# A nanobody against a DeoR/GntR family transcriptional regulator

A glutamate near the end of the target chain stood out at this site, with the starting nanobody reaching it through a salt bridge, a backbone hydrogen bond and two aromatic side chains. The target was a DeoR/GntR family transcriptional regulator from Enterobacteriaceae, possibly just one domain of it. No binding measurements lie behind this page: every structure and every effect was computed.

Target sequence: MADFRADYLVTSVGAIESDGALMEFDVNEANVVKTMMAHARNILLVADHTKYHASAAVEIGNVAQVTALFTDELPPAALKSRLQDSQIEIILPQEDA

Starting nanobody (VHH): QVQLVESGGGSVQAGGSLRLSCAASGSTSSILVTGWYRQAPGKQRELVAAIFFNGFTIYADFVKGRFTISRDNAKNTVYLQMNSLKPEDTAVYYCKAIAPKDPTRPRLESYWGQGTQVTVSS

Backbone model:
């Protein structure tokens, strides 16, 4: 609810680079997201697979700041390893039986 | 701890509509995201739609605007409005909630309902 959930930010990005950089296309959007991320204890990142291959110019942060990634496909191997090393949960749309 | 109870399933003819409900109880103020999954016999559970506490929604590609997820915070209930139903939508539909186990730690836990059957006939 309000107090408990105030520790969580749900956000998206324009791109995620293999070194973990979080990127946006628009400077105004990037400034807003960057400010919100600076005030959040926990960040829930929502990004589909197109973000792993996109190119954007404005760096807003790094996956190391993220608590969990909600995505549709596993990230490319280099990024996946970086997320696992940082103990970032990756939440997929399919569940194995 | 979070408990989820699905309802609203049933049998309907192709082209029909159903509204599924997922009622949450327990530590409901800690829920970060609630999703609907479905499982046809012999297949994996697949995401249908999800709604985050801030109102963000996601939909699987096969939904194509036919289903709408929504939330009534006063009732701690998440709905899946299913329109233009097709026989391939026949499955058990499960509600899943994701919440932190401990408000001071980032580890997330998943909670599942028992499922509700949706059967779509021609």
């Amino acid at each position: 609810m309000a107090d408990f959930r105030a520790d969580y930010l749900v956000t998206s990005v324009g791109a995620i680079e293999s070194d973990g950089a979080l990127m946006e296309f628009d400077v105004n959007e990037a400034n807003v997201v960057k400010t919100m991320m600076a005030h959040a204890r926990n960040i829930l990142l929502v990004a589909d697979h197109t973000k792993y291959h996109a190119s954007a110019a404005v760096e807003i942060g790094n996956v190391a700041q993220v608590t969990a990634l909600f995505t549709d496909e596993l990230p490319p191997a280099a990024l996946k390893s970086r997320l696992q090393d940082s103990q970032i949960e990756i939440i997929l749309p399919q569940e194995d039986a | 701890q979070v408990q989820l109870v699905e309802s609203g399933g049933g049998s309907v003819q192709a082209g029909g509509s159903l509204r599924l409900s997922c009622a949450a109880s327990g530590s409901t103020s800690s829920i970060l995201v609630t999703g609907w999954y479905r499982q046809a016999p012999g297949k994996q559970r697949e995401l249908v739609a999800a709604i985050f506490f801030n109102g963000f929604t996601i939909y699987a590609d096969f939904v194509k605007g036919r289903f709408t997820i929504s939330r009534d915070n006063a009732k701690n209930t998440v709905y899946l409005q299913m329109n233009s139903l097709k026989p391939e939508d026949t499955a058990v539909y499960y509600c899943k909630a994701i919440a932190p186990k401990d408000p001071t730690r980032p580890r997330l836990e998943s909670y599942w309902g028992q499922g509700t059957q949706v059967t779509v006939s021609s």

Residues are numbered sequentially along each chain, without an antibody numbering scheme. Each round made one or more swaps in the template, meaning the leading design at the time, and was judged against it.

## CDR1 at the target's first helix and neighboring strands

Round 1 put proline in place of Ser29, tryptophan in place of Ile31 and tyrosine in place of Leu32, all in CDR1. The short version: likely much worse binding. In the template, Ser29 made a backbone hydrogen bond to target Arg5, Ile31 grazed that arginine, and Leu32 lay against target Tyr8 and Leu44. The variant could not be placed reliably. A stiffer backbone and two larger side chains may have disrupted the loop, but no single swap could be blamed.

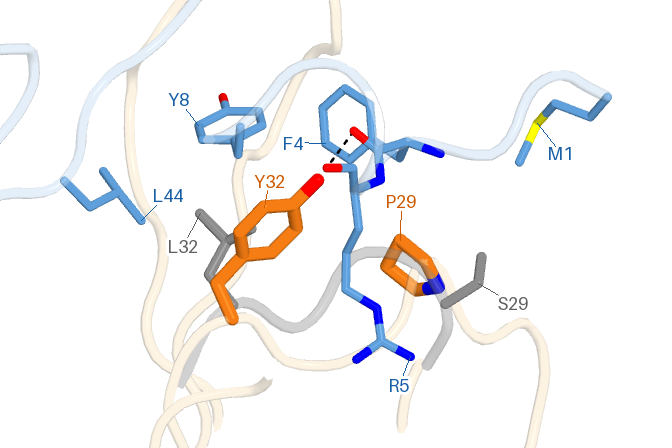
Tyrosine in place of Leu32 and proline in place of Ser29 near target Phe4, Arg5, Tyr8 and Leu44, with old side chains gray, new ones orange and target residues blue. These views use one predicted model apiece and draw its polar contacts as dashes; the text counts only contacts that most of the models share.

Round 2 tried valine in place of Ile31 and lysine in place of Leu32 in CDR1, plus asparagine in place of Arg107 in CDR3. With these applied, binding was predicted to go down. Lys32 kept target Tyr8 but lost Leu44, plausibly because a charged side chain suited that greasy spot poorly. Val31 drifted from target Arg5, while position 107 still skimmed target Glu89. Binder Ser29 and Phe53 also lost Arg5, and Ser30 lost target Phe4. The template stayed as it was.

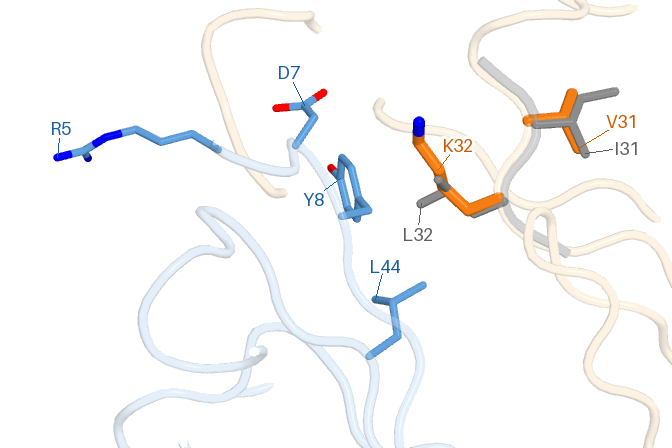
Lysine in place of Leu32 and valine in place of Ile31, with target Arg5, Asp7, Tyr8 and Leu44.

## CDR2 and CDR3 across the strand face

In round 3, adding isoleucine in place of CDR2 Phe52 was expected to make binding far weaker. The phenylalanine had covered target Val10, Val46 and Phe70, a hydrophobic patch spanning three strands. With isoleucine, no dependable binding arrangement emerged. A shorter, branched side chain probably could not cover the patch as the flat ring had.

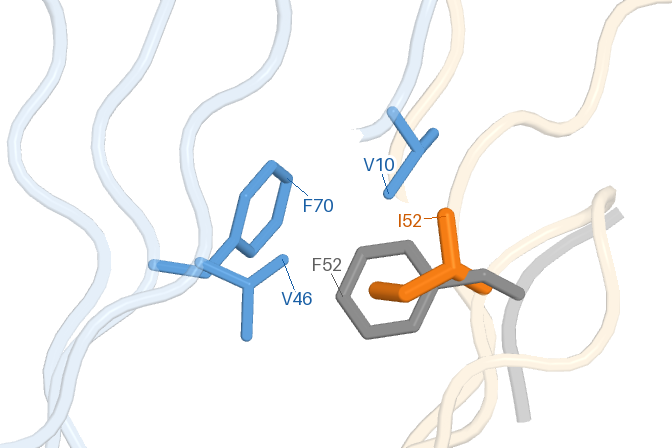
Isoleucine in place of Phe52, with target Val10, Val46 and Phe70.

Round 4 tested arginine in place of CDR3 Pro106 on the target: a probable improvement. Proline had brushed target Asn42 and Thr67, and arginine extended this light contact to Ala64 and Val66. In later models it hydrogen bonded to the backbone of those two residues, so its reach and polar tip may have helped. Arg106 joined the template.

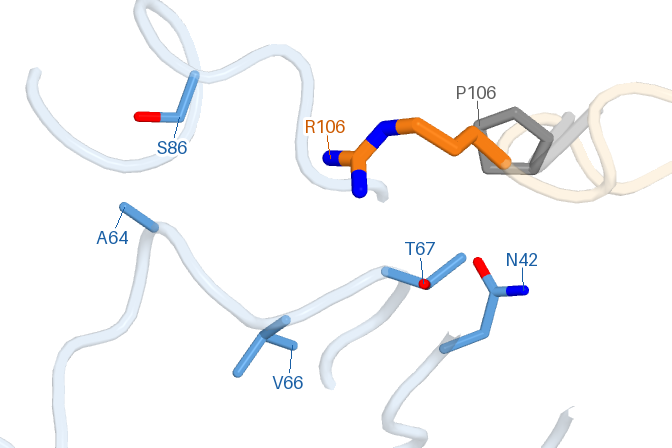
Arginine in place of Pro106, with target Asn42, Ala64, Val66, Thr67 and Ser86.

The short version for round 5, tryptophan in place of CDR2 Phe52: likely worse binding. Tryptophan met the same target residues, Val10, Val46 and Phe70, so the contacts alone did not explain the loss. Together with round 3, it suggested that the patch was particular about size and shape. Phe52 stayed.

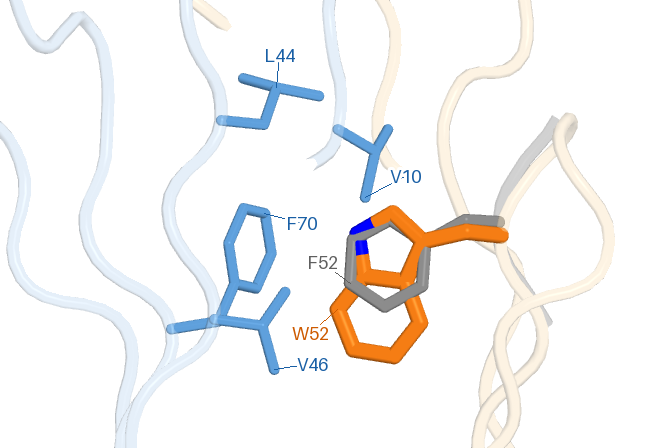
Tryptophan in place of Phe52, with target Val10, Leu44, Val46 and Phe70.

When round 6 applied phenylalanine in place of CDR3 Pro100, predicted binding went down sharply. Proline had nestled against target Phe4 and Tyr8, and the variant had no trustworthy position on the target. The space beside those two rings may have been too tight for a third.

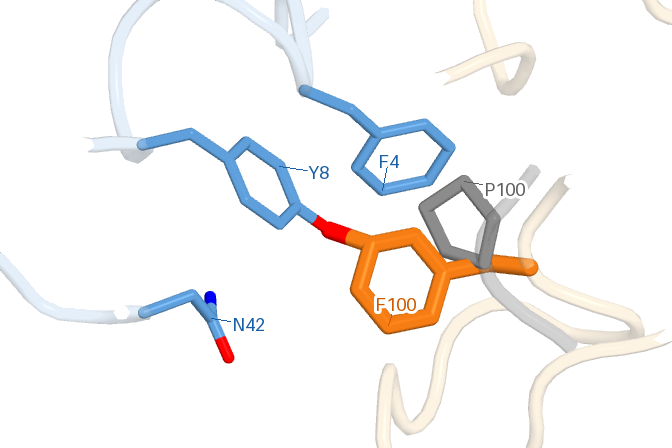
Phenylalanine in place of Pro100, with target Phe4, Tyr8 and Asn42.

Adding leucine in place of CDR3 Ala99 in round 7 was predicted to make binding tighter. Neither residue touched the target consistently, so the contacts offered no explanation. Leucine might have supported the loop between Ile98 and Pro100, both of which lay on the target. Leu99 was carried forward.

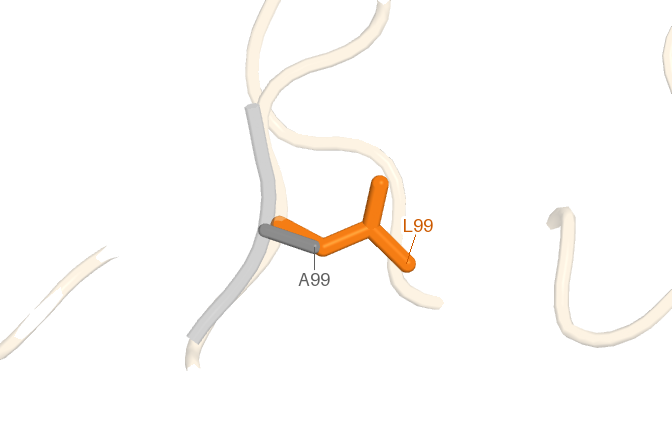
Leucine in place of Ala99, with no target residue near enough to be drawn.

## The rim of the site

Round 8 tried lysine in place of CDR3 Arg107 on the target: a probable wash. In this template, arginine donated a hydrogen bond to the backbone of target Gln87, whereas lysine found no lasting partner. That bond apparently counted for little, as is common where water competes for polar groups. The template kept arginine.

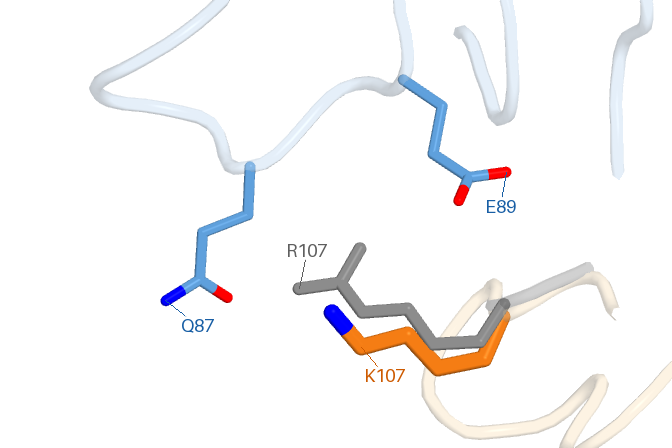
Lysine in place of Arg107, with target Gln87 and Glu89.

The short version for round 9, aspartate in place of CDR1 Ser29: likely no change in binding. Serine had no regular contact in this template, and aspartate restored the backbone hydrogen bond to target Arg5. Meanwhile, binder Arg106 lost its bond to the backbone of target Ala64. The two changes may have offset each other, and the swap was not adopted here.

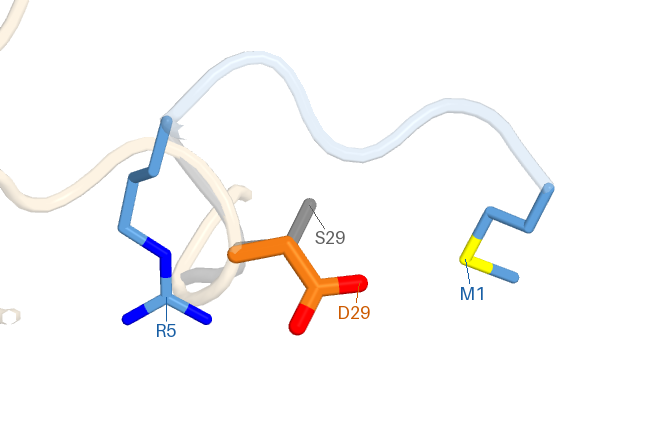
Aspartate in place of Ser29, with target Met1 and Arg5.

With phenylalanine in place of CDR3 Arg106 in round 10, modelled binding went down. Arginine's hydrogen bonds to the backbone of target Ala64 and Val66 gave way to a ring resting on target Asn42, and binder Arg45 lost its packing against target Glu95. A side chain with no hydrogen bond donor was probably a poor match for this polar edge. Arg106 remained.

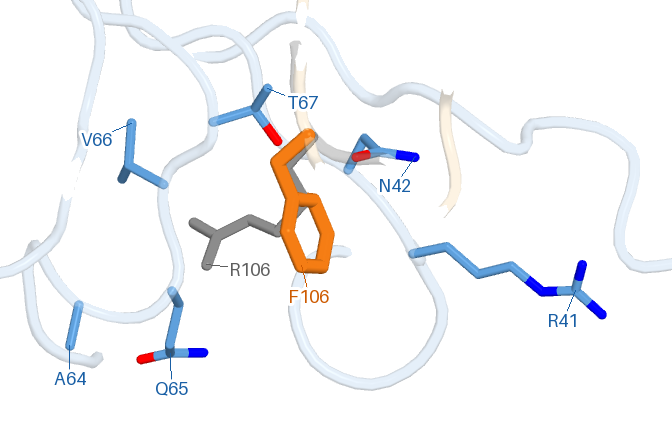
Phenylalanine in place of Arg106, with target Arg41, Asn42, Ala64, Gln65, Val66 and Thr67.

Round 11 added aspartate in place of Asn54, threonine in place of Phe56 and isoleucine in place of Thr57, all in CDR2. Together they were expected to make binding tighter. Position 54 stayed against target Val10, and position 57 remained off the target. Phe56 had leaned on target Val46, while the smaller threonine settled by Val10. Less bulk may have let the loop seat better, though no swap was tested alone. All three entered the template.

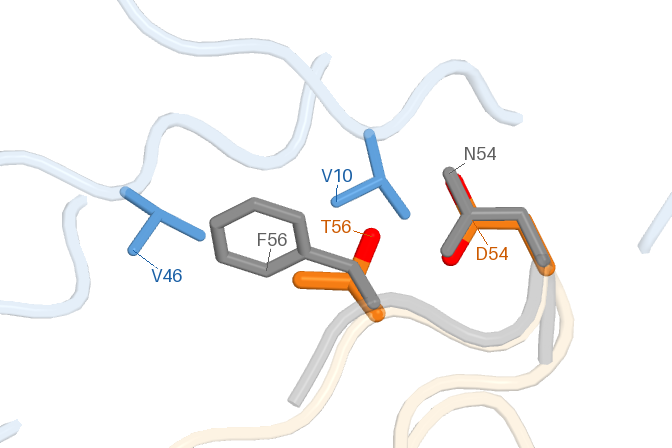
Threonine in place of Phe56 and aspartate in place of Asn54, with target Val10 and Val46.

Round 12 combined aspartate in place of Ser29 and glutamine in place of Ser30 in CDR1 with lysine in place of Arg107 and proline in place of Glu109 in CDR3. This set on the target was a probable improvement. Position 29 had its backbone bond to target Arg5 both before and after, and Gln30 lightly touched target Asp3, Phe4 and Arg5, where serine had only grazed Phe4. Lys107 lay along target Glu89 instead of bonding to Gln87, and position 109 stayed clear of the target.

Elsewhere, binder Gln44 gained contact with target Gln94, Pro100 with target Phe4, and Lys101 formed a backbone hydrogen bond to target Tyr8. Proline at 109 may have steadied CDR3, but its share was not isolated. All four swaps were kept.

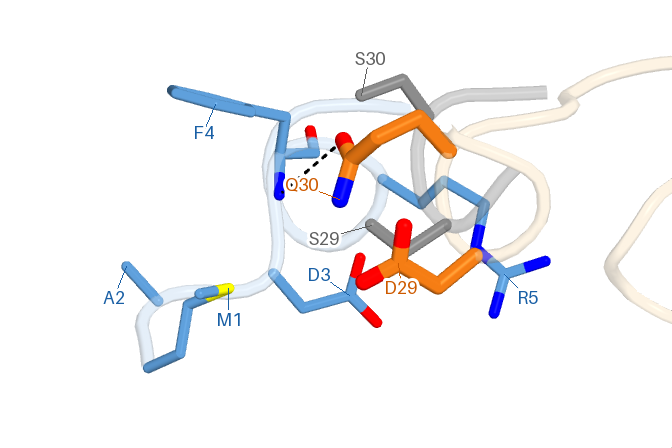
Aspartate in place of Ser29 and glutamine in place of Ser30, with target Met1, Ala2, Asp3, Phe4 and Arg5.

## The hydrophobic patch and its flanking loops

Round 13 used glutamate in place of Asp29 and isoleucine in place of Val33 in CDR1, with tryptophan in place of Phe52 and valine in place of Thr56 in CDR2. The short version: likely much worse binding. Glu29 kept the bond to target Arg5, Ile33 stayed on target Phe70, and Trp52 still covered target Val10, Leu44, Val46 and Phe70. However, Val56 lost target Val10 and binder Leu32 lost Leu44. Crowding was a plausible cause, consistent with tryptophan's showing in round 5. None of these swaps was retained.

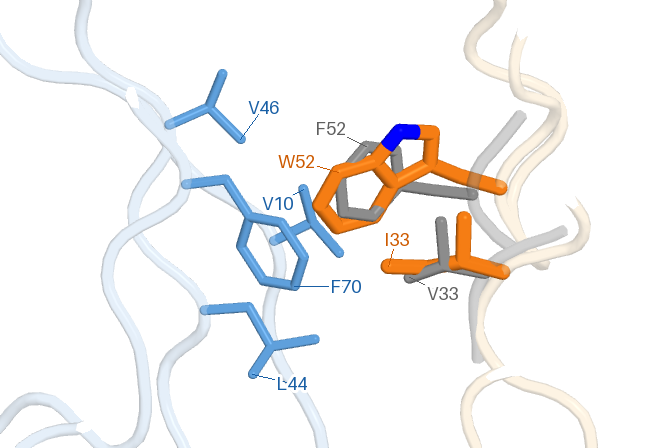
Tryptophan in place of Phe52 and isoleucine in place of Val33, with target Val10, Leu44, Val46 and Phe70.

Round 14 applied serine in place of both Asp29 and Gln30 in CDR1, with asparagine in place of Thr104 and arginine in place of Lys107 in CDR3. Predicted binding stayed about flat. Ser29 held the backbone bond to target Arg5, Ser30 merely brushed that residue, and position 104 remained out of contact. Arg107 added a salt bridge to target Glu89 without evident net benefit. Undoing three swaps from round 12 cost little, which pointed tentatively to Pro109 as the useful one. The template was unchanged.

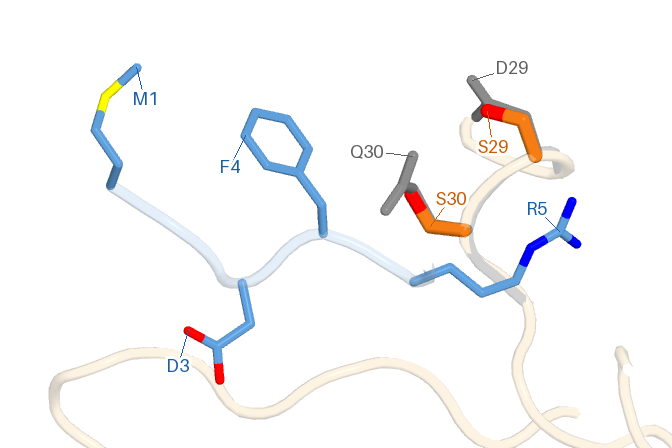
Serine in place of both Asp29 and Gln30, with target Met1, Asp3, Phe4 and Arg5.

Round 15 added glycine in place of Asp29 and histidine in place of Leu32 in CDR1, with leucine in place of Phe52 and histidine in place of Asp54 in CDR2. These were expected to make binding far weaker. In the template, Asp29 bonded to target Arg5, Leu32 rested on target Arg5, Tyr8 and Leu44, and Phe52 and Asp54 shared target Val10. The variant could not be positioned with any certainty. Altering both hydrophobic anchors, Leu32 and Phe52, was the likeliest cause, though the effects were not separated.

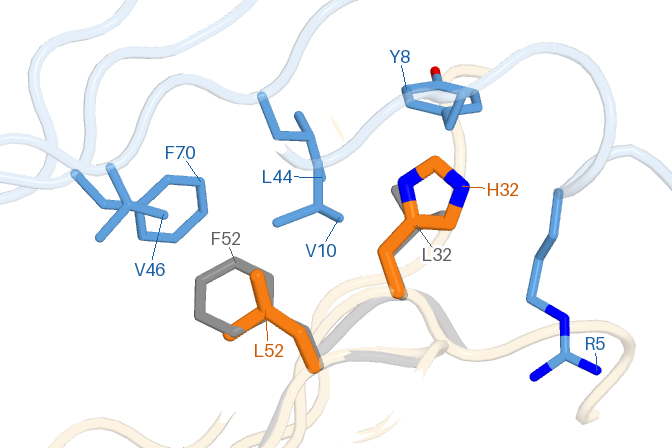
Leucine in place of Phe52 and histidine in place of Leu32, laid onto the earlier design's pose, with target Arg5, Tyr8, Val10, Leu44, Val46 and Phe70.

Round 16 tested methionine in place of Ile98, isoleucine in place of Pro100 and tyrosine in place of Arg106, all in CDR3. On the target, the trio was a probable wash. Met98 kept target Phe70 and added Ile91, while Ile100 preserved contact with target Phe4 and Tyr8. Tyr106 lay along target Gln87, Ile88 and Glu89, where arginine now met only Gln87. Against these gains, binder Lys101 lost target Thr67 and Leu108 lost target Tyr8. Position 100 thus seemed to accept a modest aliphatic side chain, at least in this company. The template stood.

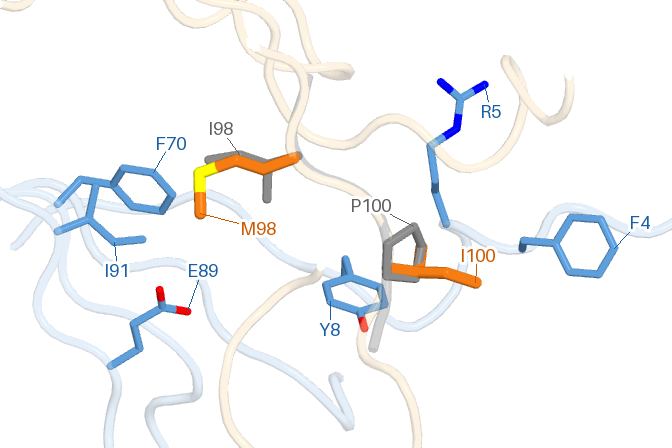
Isoleucine in place of Pro100 and methionine in place of Ile98, with target Phe4, Arg5, Tyr8, Phe70, Glu89 and Ile91.

Round 17 put serine in place of CDR2 Asp54, along with threonine in place of Lys96 and glycine in place of Leu108 in CDR3. The short version: likely much worse binding. Asp54 had touched target Val10, Lys96 had formed the salt bridge with target Glu95, and Leu108 had met target Tyr8 while making a backbone hydrogen bond to Glu89. No convincing complex was obtained. Removing the charge pair and loosening CDR3 could each have contributed, and the set was dropped.

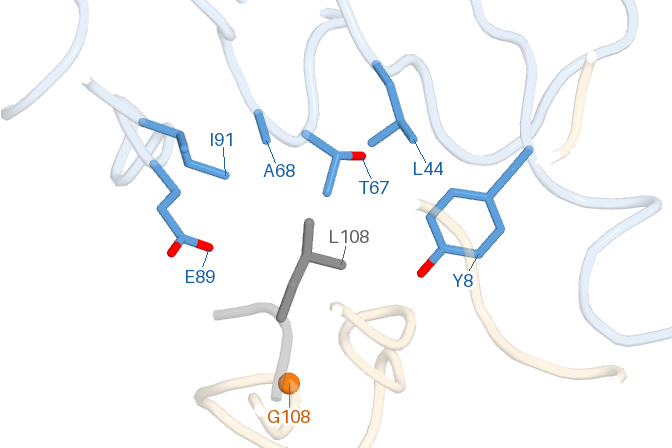
Glycine in place of Leu108, laid onto the earlier design's pose, with target Tyr8, Leu44, Thr67, Ala68, Glu89 and Ile91.

When round 18 applied aspartate in place of CDR1 Gln30, computed binding stayed essentially flat. Glutamine had skimmed target Asp3, Phe4 and Arg5, whereas aspartate sat more firmly against Phe4. This peripheral position seemed indifferent among the polar residues tried, and Gln30 stayed.

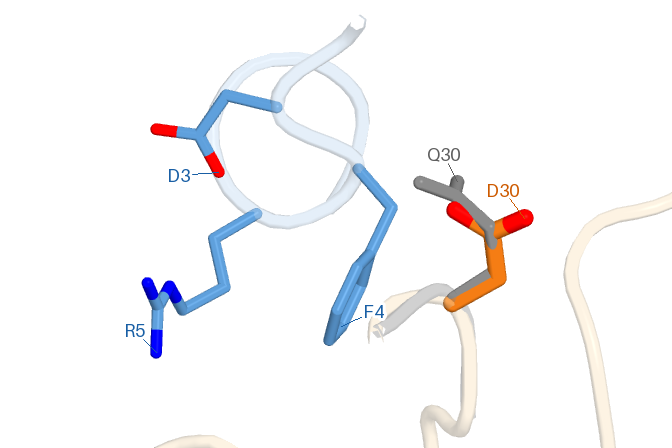
Aspartate in place of Gln30, with target Asp3, Phe4 and Arg5.

## The whole interface

The best design overall was the template from round 12. It differed from the start by Asp29, Gln30, Asp54, Thr56, Ile57, Leu99, Arg106, Lys107 and Pro109. Its predicted binding was far better than the starting nanobody's, and its interface was modelled with confidence.

Final sequence: QVQLVESGGGSVQAGGSLRLSCAASGSTDQILVTGWYRQAPGKQRELVAAIFFDGTIIYADFVKGRFTISRDNAKNTVYLQMNSLKPEDTAVYYCKAILPKDPTRRKLPSYWGQGTQVTVSS

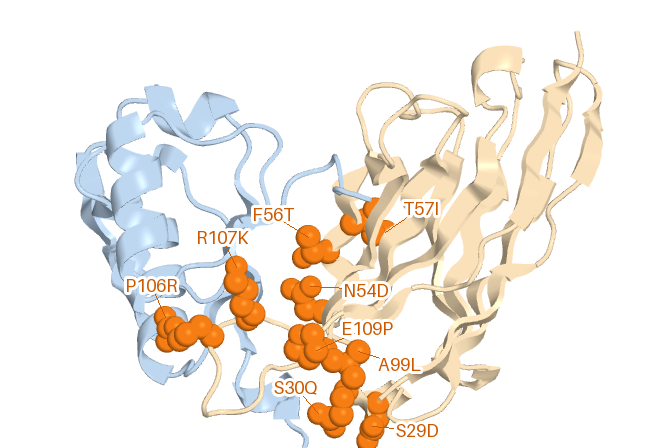
The whole final complex, with the target pale blue, the binder pale orange and the side chains that differ from the start as orange spheres.

## What the target wanted from a binder

The predictions favored close hydrophobic cover of the target's strands. Binder Phe52 over target Val10, Leu44, Val46 and Phe70 was the clearest preference, with Val33 and Ile98 also meeting Phe70. Around target Tyr8, they favored leucine at binder positions 32 and 108, although both were only changed alongside other swaps. Position 100 suited a compact nonpolar residue against target Phe4 and Tyr8.

Target Glu95 was held by binder Lys96, Tyr37, Trp112 and the backbone of Arg45, an arrangement present in both the starting and final models but never tested in isolation. At the rim, the predictions favored arginine at binder position 106 and tolerated several polar residues at 29, 30 and 107. They also favored the Asp54, Thr56 and Ile57 combination, Leu99 and possibly Pro109, the last two acting without steady contact with the target.

The swaps to avoid, on these predictions, were smaller aliphatic residues or tryptophan at binder position 52 and phenylalanine at 100 or 106. Less certainly, they included charged or aromatic residues at 32 and the joint removal of Lys96 and Leu108.